The target was an iron chaperone from Lactococcus, and the sequence used may represent only one domain of the protein.

Target sequence: MTAEDYYATLDSSQDPHVLALRKLIMENAQVEELIAWSMPTFKLKATGKNFLSIKATKKFVSLYIFQDKGGDSVQQEIIFDTFKDYAPSTGGGGQMITVRFDYKKNLPEQLLKDFIQFQVKAVTEK

The site was a mostly helical surface on which the target's hydrophobic V74, I78, L111, F115 and F118 lay among polar T82 and acidic E77, D81 and D114. The binder was a 113-residue nanobody, numbered sequentially along its chain rather than by an antibody convention.

Starting nanobody: EVQLVESGGGVVQPGGSLRLSCVASRIFSSKKPNAWYRQTPGNQRDWLATIWNPNVILYADSVKGRFTVSRDNAKNTVYLQMNSLRPEDTALYYCRDSGTKYWGQGTLVTVSS

This is the structural model for those sequences.
Amino acid sequence: MTAEDYYATLDSSQDPHVLALRKLIMENAQVEELIAWSMPTFKLKATGKNFLSIKATKKFVSLYIFQDKGGDSVQQEIIFDTFKDYAPSTGGGGQMITVRFDYKKNLPEQLLKDFIQFQVKAVTEK
Amino acid sequence: EVQLVESGGGVVQPGGSLRLSCVASRIFSSKKPNAWYRQTPGNQRDWLATIWNPNVILYADSVKGRFTVSRDNAKNTVYLQMNSLRPEDTALYYCRDSGTKYWGQGTLVTVSS
Repeated sequence: MTAEDYYATLDSSQDPHVLALRKLIMENAQVEELIAWSMPTFKLKATGKNFLSIKATKKFVSLYIFQDKGGDSVQQEIIFDTFKDYAPSTGGGGQMITVRFDYKKNLPEQLLKDFIQFQVKAVTEK
Repeated sequence: EVQLVESGGGVVQPGGSLRLSCVASRIFSSKKPNAWYRQTPGNQRDWLATIWNPNVILYADSVKGRFTVSRDNAKNTVYLQMNSLRPEDTALYYCRDSGTKYWGQGTLVTVSS
């Protein structure tokens, strides 16, 4: 399965959000797109590591934000609070934060653009 | 242990401006986020803005265009410039730094005629 095969499975209720999110990621980060865990996964070219993944569900699209193992708890709280209106959760033993964008609500494109640029700097700068 | 001290609060009329300061007891990590929050009595604290070094800043919709965050690393200080203040901006304002688990005491902003 290629990433294009995944996107070809989307219906008209999913397309606007999922494709806009993909576009925001591709425009605001230097990434390689591939399929991992049966979903589009973006590796940051500068680090070779997983940076973001997206998953289209029936009612919302999830953005998976990859964190370093044992990540900074206050930093994670600030990211969590920044996305408080988008059903944030933690998972993967603290390795990721998940945020969710309901198809019936506007995608917060400016917030996402700013966050992606932020996250690139956070993971590439020591 | 890092301590954060918020200051610059006060009483202003609607439409007025205030500049809040958040000073750390030791050097901020320029590579970790700082954030501003506010809290009214009986409510959970509200996130307002996050600054990641050097120039990536995210704002809550409720304050975008009116509030501006900046950081002066030489002074170990983060600022919140608040313009076009409204009565609903009345709150206790806190800063948060990734270098500490603790909240400061905050600085009170009252917007009233």

At the outset, the binder's CDR1 and CDR2 covered the target's I78 and F118, framework residues Y37 and W47 met the target's D81, and CDR3 supplied a salt bridge. Each variant was compared with the parent sequence, the best design up to that point, whose place it took only by ranking higher. All structures and binding outcomes came from computed predictions of the interface, not from measurement.

L58I+K101D altered a CDR2 leucine lying against the target's T82, L111, D114, F115 and F118, and a CDR3 lysine that grazed V74. The variant ranked level with the parent sequence. In a shifted pose, I58 kept these partners except L111, D101 had no steady contact, and the binder's Y37 and G99 backbone gained hydrogen bonds to the target's E77. Gains and losses may have balanced.

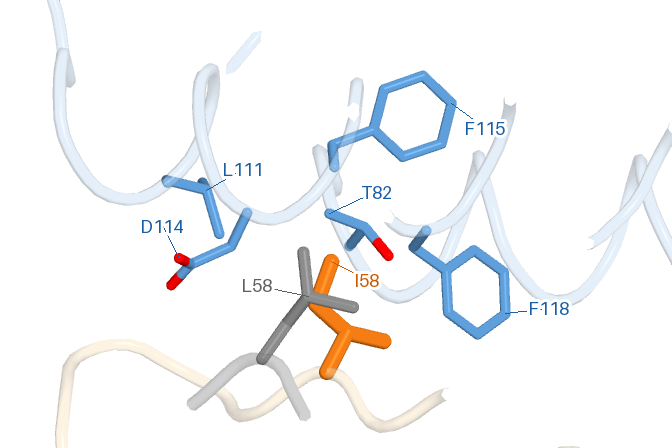
L58I beside the target's T82, L111, D114, F115 and F118, with the old side chain gray, the new one orange and target residues blue. Only one of the repeated predictions is pictured each time, with dashes for its possible hydrogen bonds; the text follows the consensus of the predictions, so the two can differ.

W52I replaced a CDR2 tryptophan that rested on the target's Q75, F118 and A122. It ranked far lower, and the binder could not be placed with confidence. In this parent sequence, the broad indole ring probably provided support that a smaller aliphatic side chain could not.

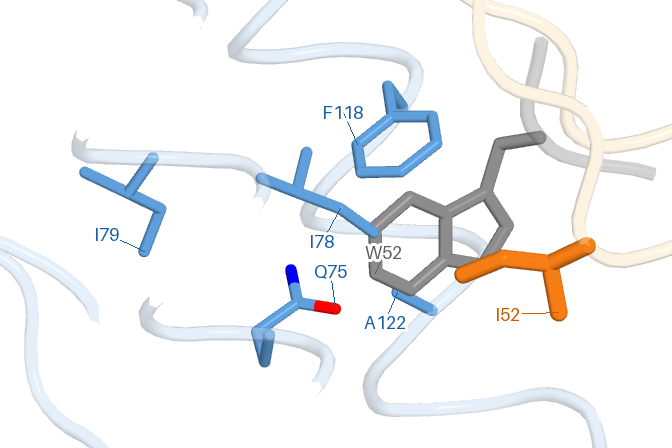
W52I with the target's Q75, I78, F118 and A122.

T50V+N55L changed two CDR2 residues: a threonine that contacted the target's I78 and hydrogen-bonded to T82, and an asparagine that brushed K121. The pair ranked lower and gave no reliable pose. Valine resembles threonine in shape but lacks its hydroxyl, so the missing hydrogen bond was a possible cause, although N55L could have contributed.

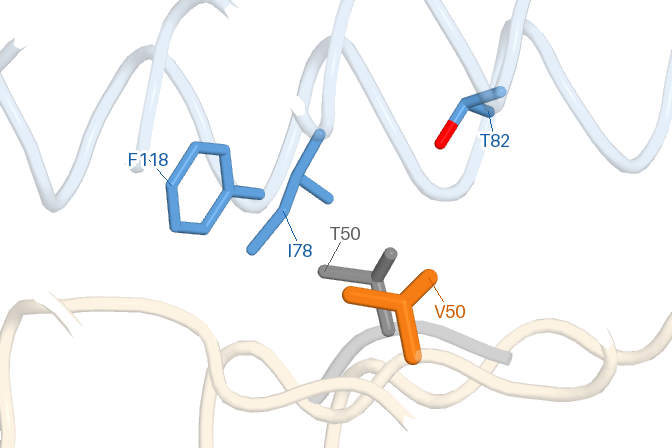
T50V near the target's I78, T82 and F118.

L58M+T100V exchanged the leucine on the target's patch around L111 and F115, together with a CDR3 threonine at the fringe of V74. The ranking hardly moved. M58 retained the target's T82, L111 and D114 but left both phenylalanines, while V100 remained peripheral. Position 58 apparently accepted hydrophobic side chains of different shapes.

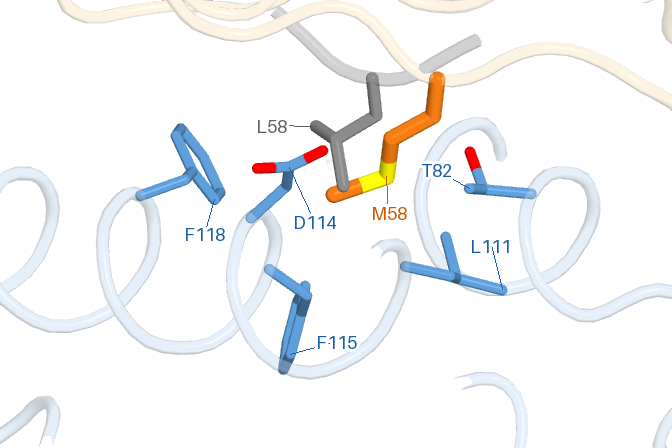
L58M with the target's T82, L111, D114, F115 and F118.

P33K+W52S removed the CDR1 proline on the target's Q75, I78 and F118, along with the tryptophan that shared Q75 and F118. This variant ranked far lower, with its placement left uncertain. Introducing a charge beside hydrophobic residues while withdrawing a large ring may have left that surface poorly covered.

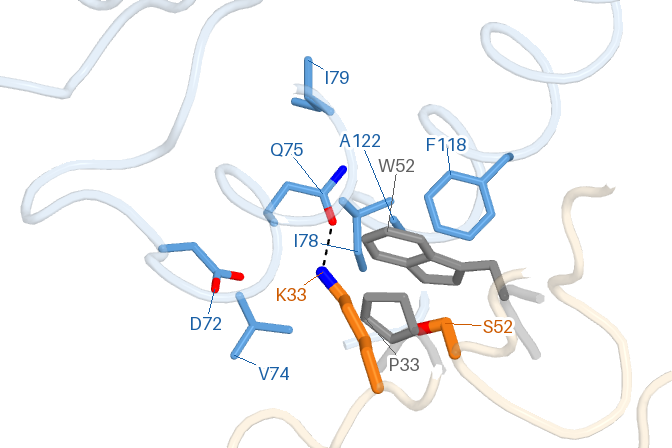
P33K+W52S near the target's Q75, I78, F118 and A122.

T50V+L58K replaced the threonine bonded to the target's T82 and the leucine against L111, F115 and F118. A lower rank followed, again without a dependable pose. Lysine would be costly to bury in that hydrophobic patch, but both variants containing T50V had now fallen, so L58K could not be singled out.

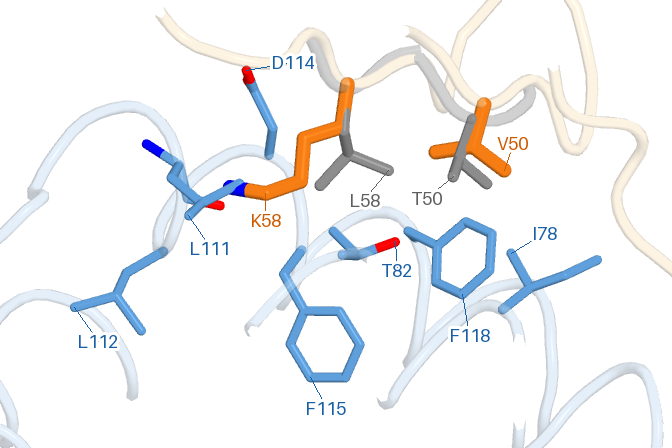
L58K+T50V laid onto the parent's pose, with the target's I78, T82, L111, F115 and F118.

W52S+S98Y altered the tryptophan on the target's Q75, F118 and A122, and a CDR3 serine that only skimmed D72, V74, Q75 and I78. The variant ranked far higher and became the parent sequence. The pose shifted, leaving S52 in marginal contact with the target's F118, while Y98 lay against V74, E77, I78 and D81 and hydrogen-bonded to D81. Tyrosine suits such a mixed surface, offering a ring to nonpolar groups and a hydroxyl to a carboxylate. It plausibly supplied a new anchor that made the tryptophan dispensable, though neither edit was tested alone.

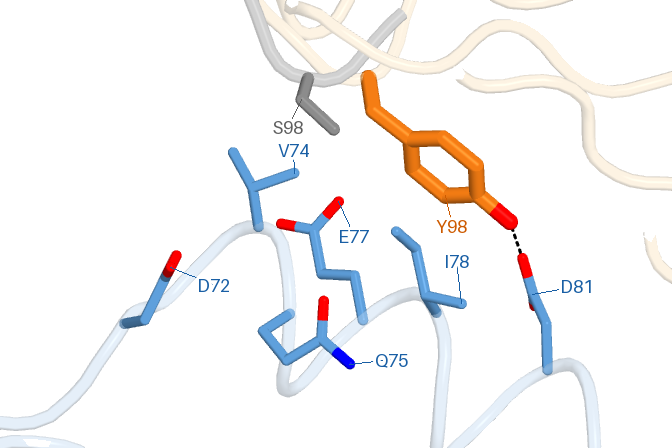
S98Y with the target's V74, E77, I78 and D81.

P33Y+P54E replaced the CDR1 proline, now resting on the target's V74 and I78, and a CDR2 proline with no steady contact. Ranking higher, this pair was also carried forward. Y33 kept both partners, reached the target's F118 and hydrogen-bonded to Q75, and the binder's T50 also met F118. E54 settled against the target's like-charged E125, so the tyrosine seemed the likelier source of the gain, although the edits were not separated.

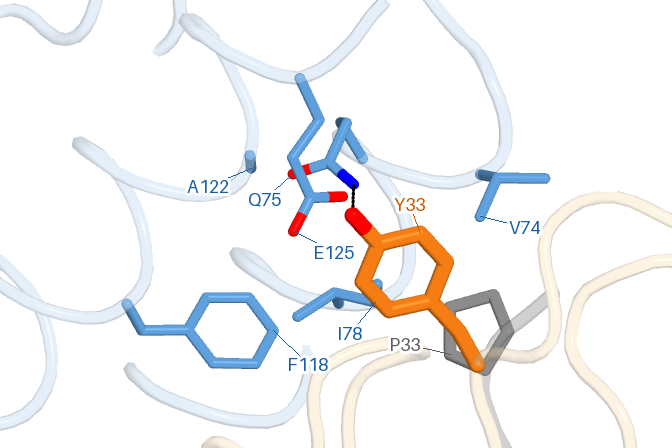
P33Y with the target's V74, Q75, I78 and F118.

T50W enlarged the threonine that now contacted the target's I78 and F118. It ranked lower than the parent sequence. W50 retained both partners and hydrogen-bonded to the target's T82, and the binder's G99 backbone bonded to E77. However, the binder's Y33 lost its bond to Q75, its L58 left F118 and its K64 left Q110. The bulky ring probably disturbed its neighbours' fit.

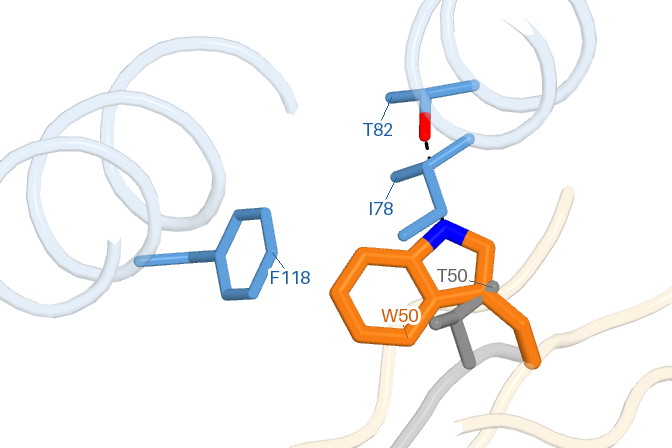
T50W beside the target's I78, T82 and F118.

Y33T+S52Y changed the tyrosine spanning the target's V74, Q75, I78 and F118, and the serine on F118. The combination ranked lower. Y52 added contact with the target's K121 and a hydrogen bond to E125, but T33 reached only I78 and F118, and the binder's Y98 no longer lay against D81. A ring at position 52 apparently did not substitute for one at 33.

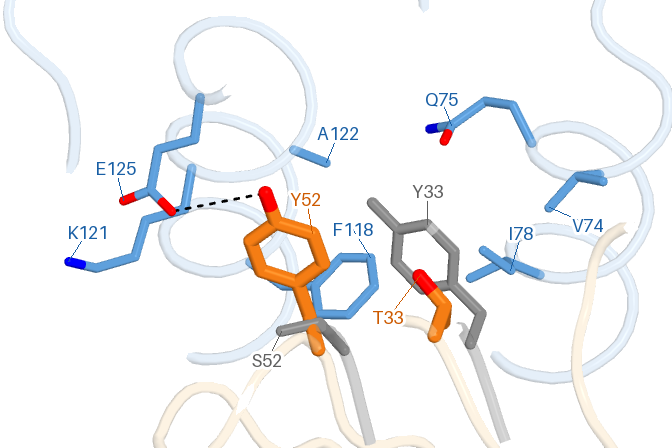
Y33T+S52Y with the target's V74, Q75, I78, F118, K121 and E125.

E54K+G99N reversed the charge next to the target's E125 and replaced a CDR3 glycine that brushed V74. No clear change in rank resulted. K54 only grazed the target's E125, forming no salt bridge, and N99 stayed marginal. Charge at position 54 seemed to matter little.

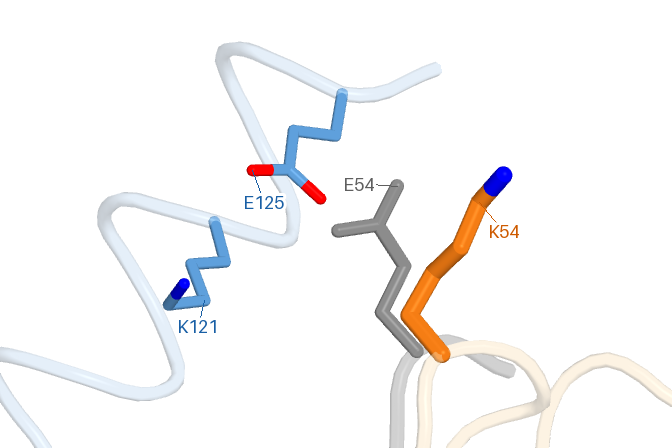
E54K near the target's K121 and E125.

S52I+G99L put aliphatic side chains in place of the serine on the target's F118 and the glycine near V74. This variant ranked about the same. I52 still met F118 and L99 remained peripheral, while the binder's Y33 lost the target's Q75 and I78, and its K64 and D61 approached D114. Isoleucine at 52 was thus tolerated here, perhaps because the two added tyrosines had reduced reliance on that position.

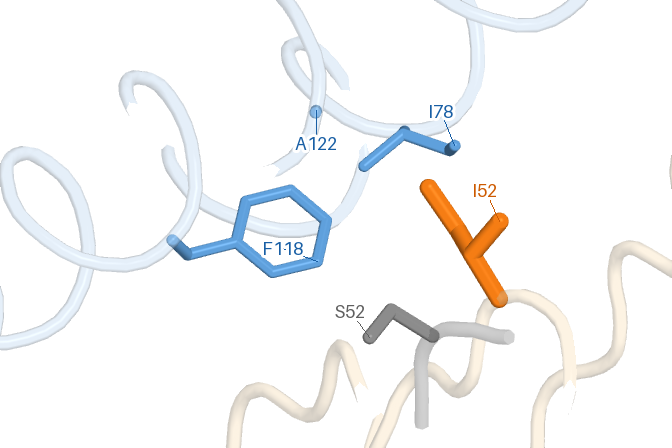
S52I with the target's I78, F118 and A122.

S52W+Y98S reverted the serine on the target's F118 and the tyrosine bonded to D81. The result ranked far lower. W52 covered the target's I78, F118 and A122, but S98 kept only V74, and the binder's Y33 switched its hydrogen bond from Q75 to D81. The restored tryptophan did not compensate, consistent with Y98 being a principal anchor.

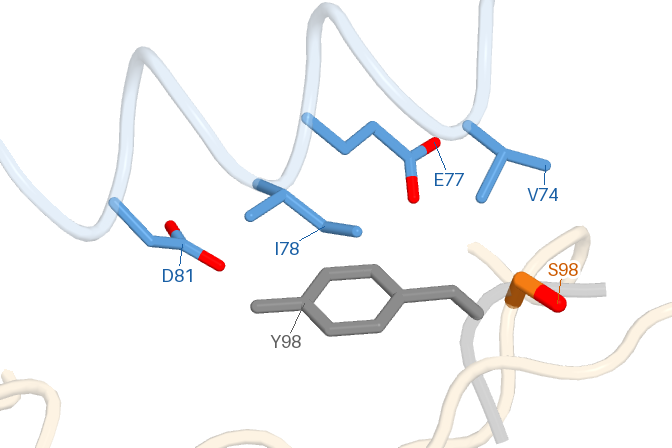
Y98S with the target's V74, E77, I78 and D81.

R96D replaced the CDR3 arginine that formed a salt bridge with the target's E77. It ranked far lower, and no trustworthy pose emerged. This single edit showed the importance of position 96, most likely because aspartate both removed the bridge and brought a negative charge toward the target's E77 and D81.

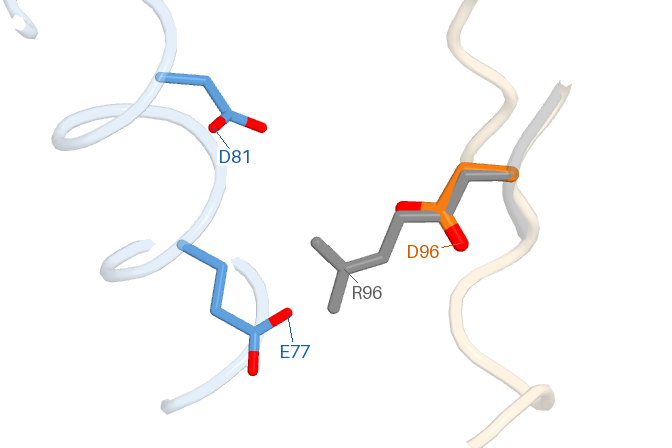
R96D laid onto the parent's pose, with the target's E77 and D81.

Y33P+Y98R exchanged both tyrosines on the target's I78, one bonded to Q75 and the other to D81. The variant ranked far lower and lacked a well-defined pose. Although arginine could in principle pair with the nearby acids, losing both rings probably stripped too much cover from the target's V74 and I78.

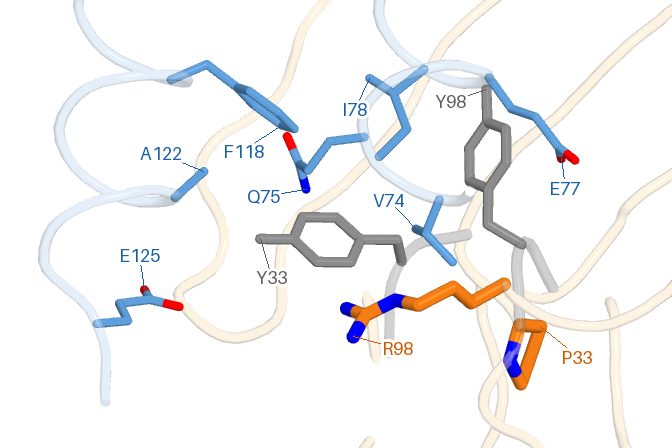
Y98R+Y33P laid onto the parent's pose, with the target's V74, Q75, E77 and I78.

V56L lengthened a CDR2 valine lying against the target's F118 and K121. The edit ranked higher and entered the parent sequence. L56 had the same partners, so contacts alone did not explain the gain. The extra carbon may have fitted more closely against the phenyl ring and the lysine's aliphatic stem.

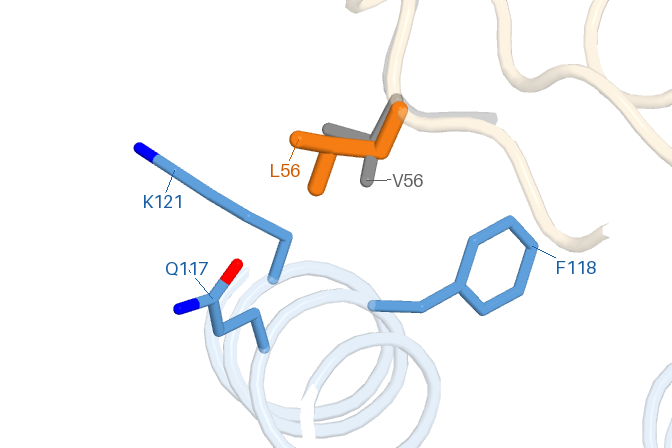
V56L beside the target's Q117, F118 and K121.

N55G+I57K changed a CDR2 asparagine without steady contacts and an isoleucine that skirted the target's D114 and F118. The rank was essentially unchanged. G55 stayed clear of the target and K57 remained marginal, suggesting that neither position contributed much.

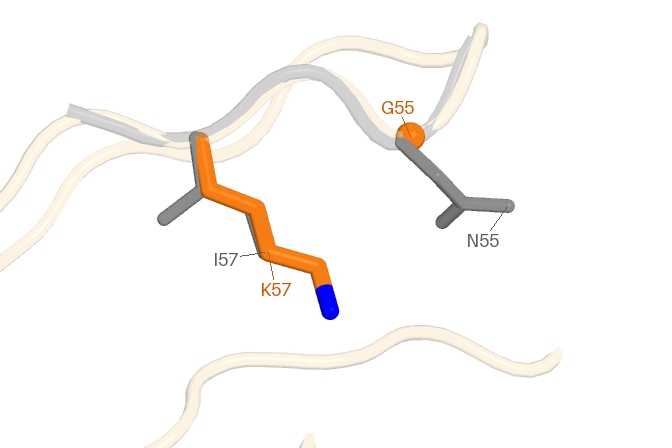
I57K+N55G, with no target residue close enough to be drawn.

L56I+I57D altered the leucine on the target's F118 and K121, and the peripheral isoleucine beside it. The pair ranked on a par with the parent sequence. I56 met the target's D114 and F118, and D57 made no steady contact. The binder's E54 backbone hydrogen-bonded to K121 and its N55 to the backbone of F118, while its T50 and S52 left F118. The loop seemed to have traded one set of contacts for a comparable one.

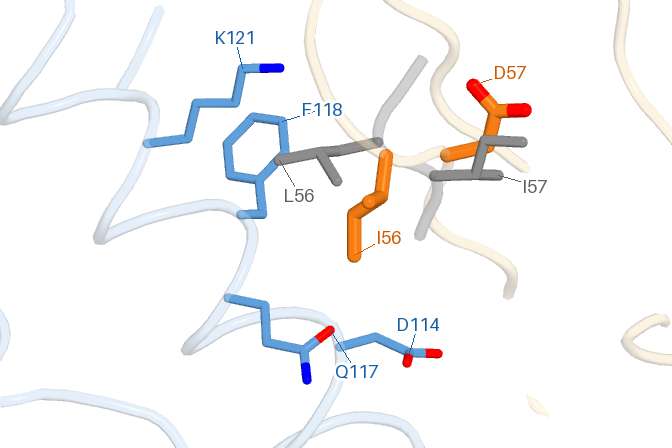
L56I+I57D with the target's D114, F118 and K121.

Y33K+N53D replaced the tyrosine across the target's V74, Q75, I78 and F118, and a CDR2 asparagine that grazed E125. This variant ranked lower. K33 kept only the target's I78, which the binder's T50 also reached, and D53 sat near the like-charged E125. Lost aromatic contact, charge repulsion or both could have been responsible.

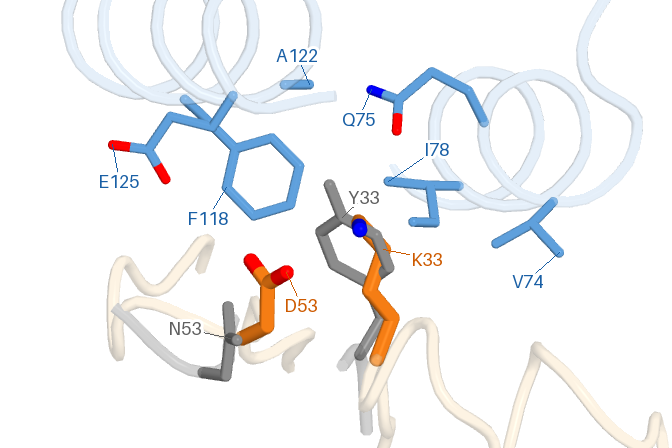
Y33K+N53D with the target's V74, Q75, I78, F118 and E125.

The best design overall was therefore the V56L variant, carrying P33Y+W52S+P54E+V56L+S98Y relative to the start. It ranked far higher than the starting nanobody, and its interface was predicted with confidence.

Final nanobody: EVQLVESGGGVVQPGGSLRLSCVASRIFSSKKYNAWYRQTPGNQRDWLATISNENLILYADSVKGRFTVSRDNAKNTVYLQMNSLRPEDTALYYCRDYGTKYWGQGTLVTVSS

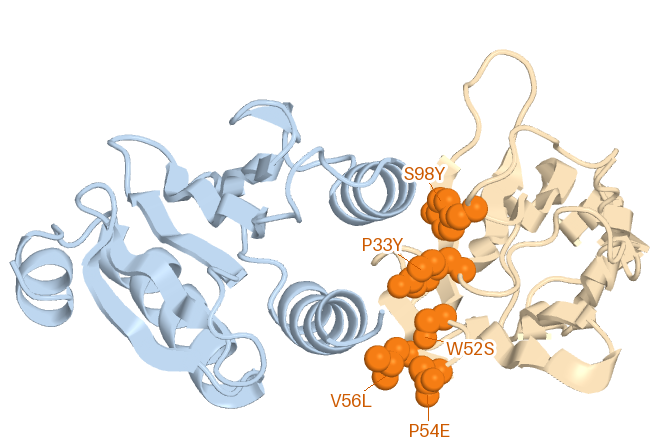
The final complex, with the target pale blue, the binder pale orange and side chains that differ from the start as orange spheres.

The predictions favored tyrosines at binder positions 33 and 98, covering the target's I78 and hydrogen-bonding to Q75 and D81 respectively, although both were only ever changed alongside other edits. They also favored arginine at 96, opposite the target's E77. Around the target's F118, they preferred aliphatic side chains: leucine or isoleucine over valine at 56, and leucine, isoleucine or methionine at 58. Threonine fared best at 50, while serine or isoleucine sufficed at 52 once the tyrosines were present. The framework completed the modelled interface through untested positions, with Y37 and W47 on the target's D81, and salt bridges from D46 to the target's K84 and from K64 to its D114. Binder positions 54, 55, 57 and 99 to 101 appeared comparatively permissive. The predictions argued against an acid at 96, tryptophan at 50, shrinking W52 without another aromatic anchor and, less certainly, valine at 50 or positive charges at 33, 58 and 98, where the binder met the target's hydrophobic surface.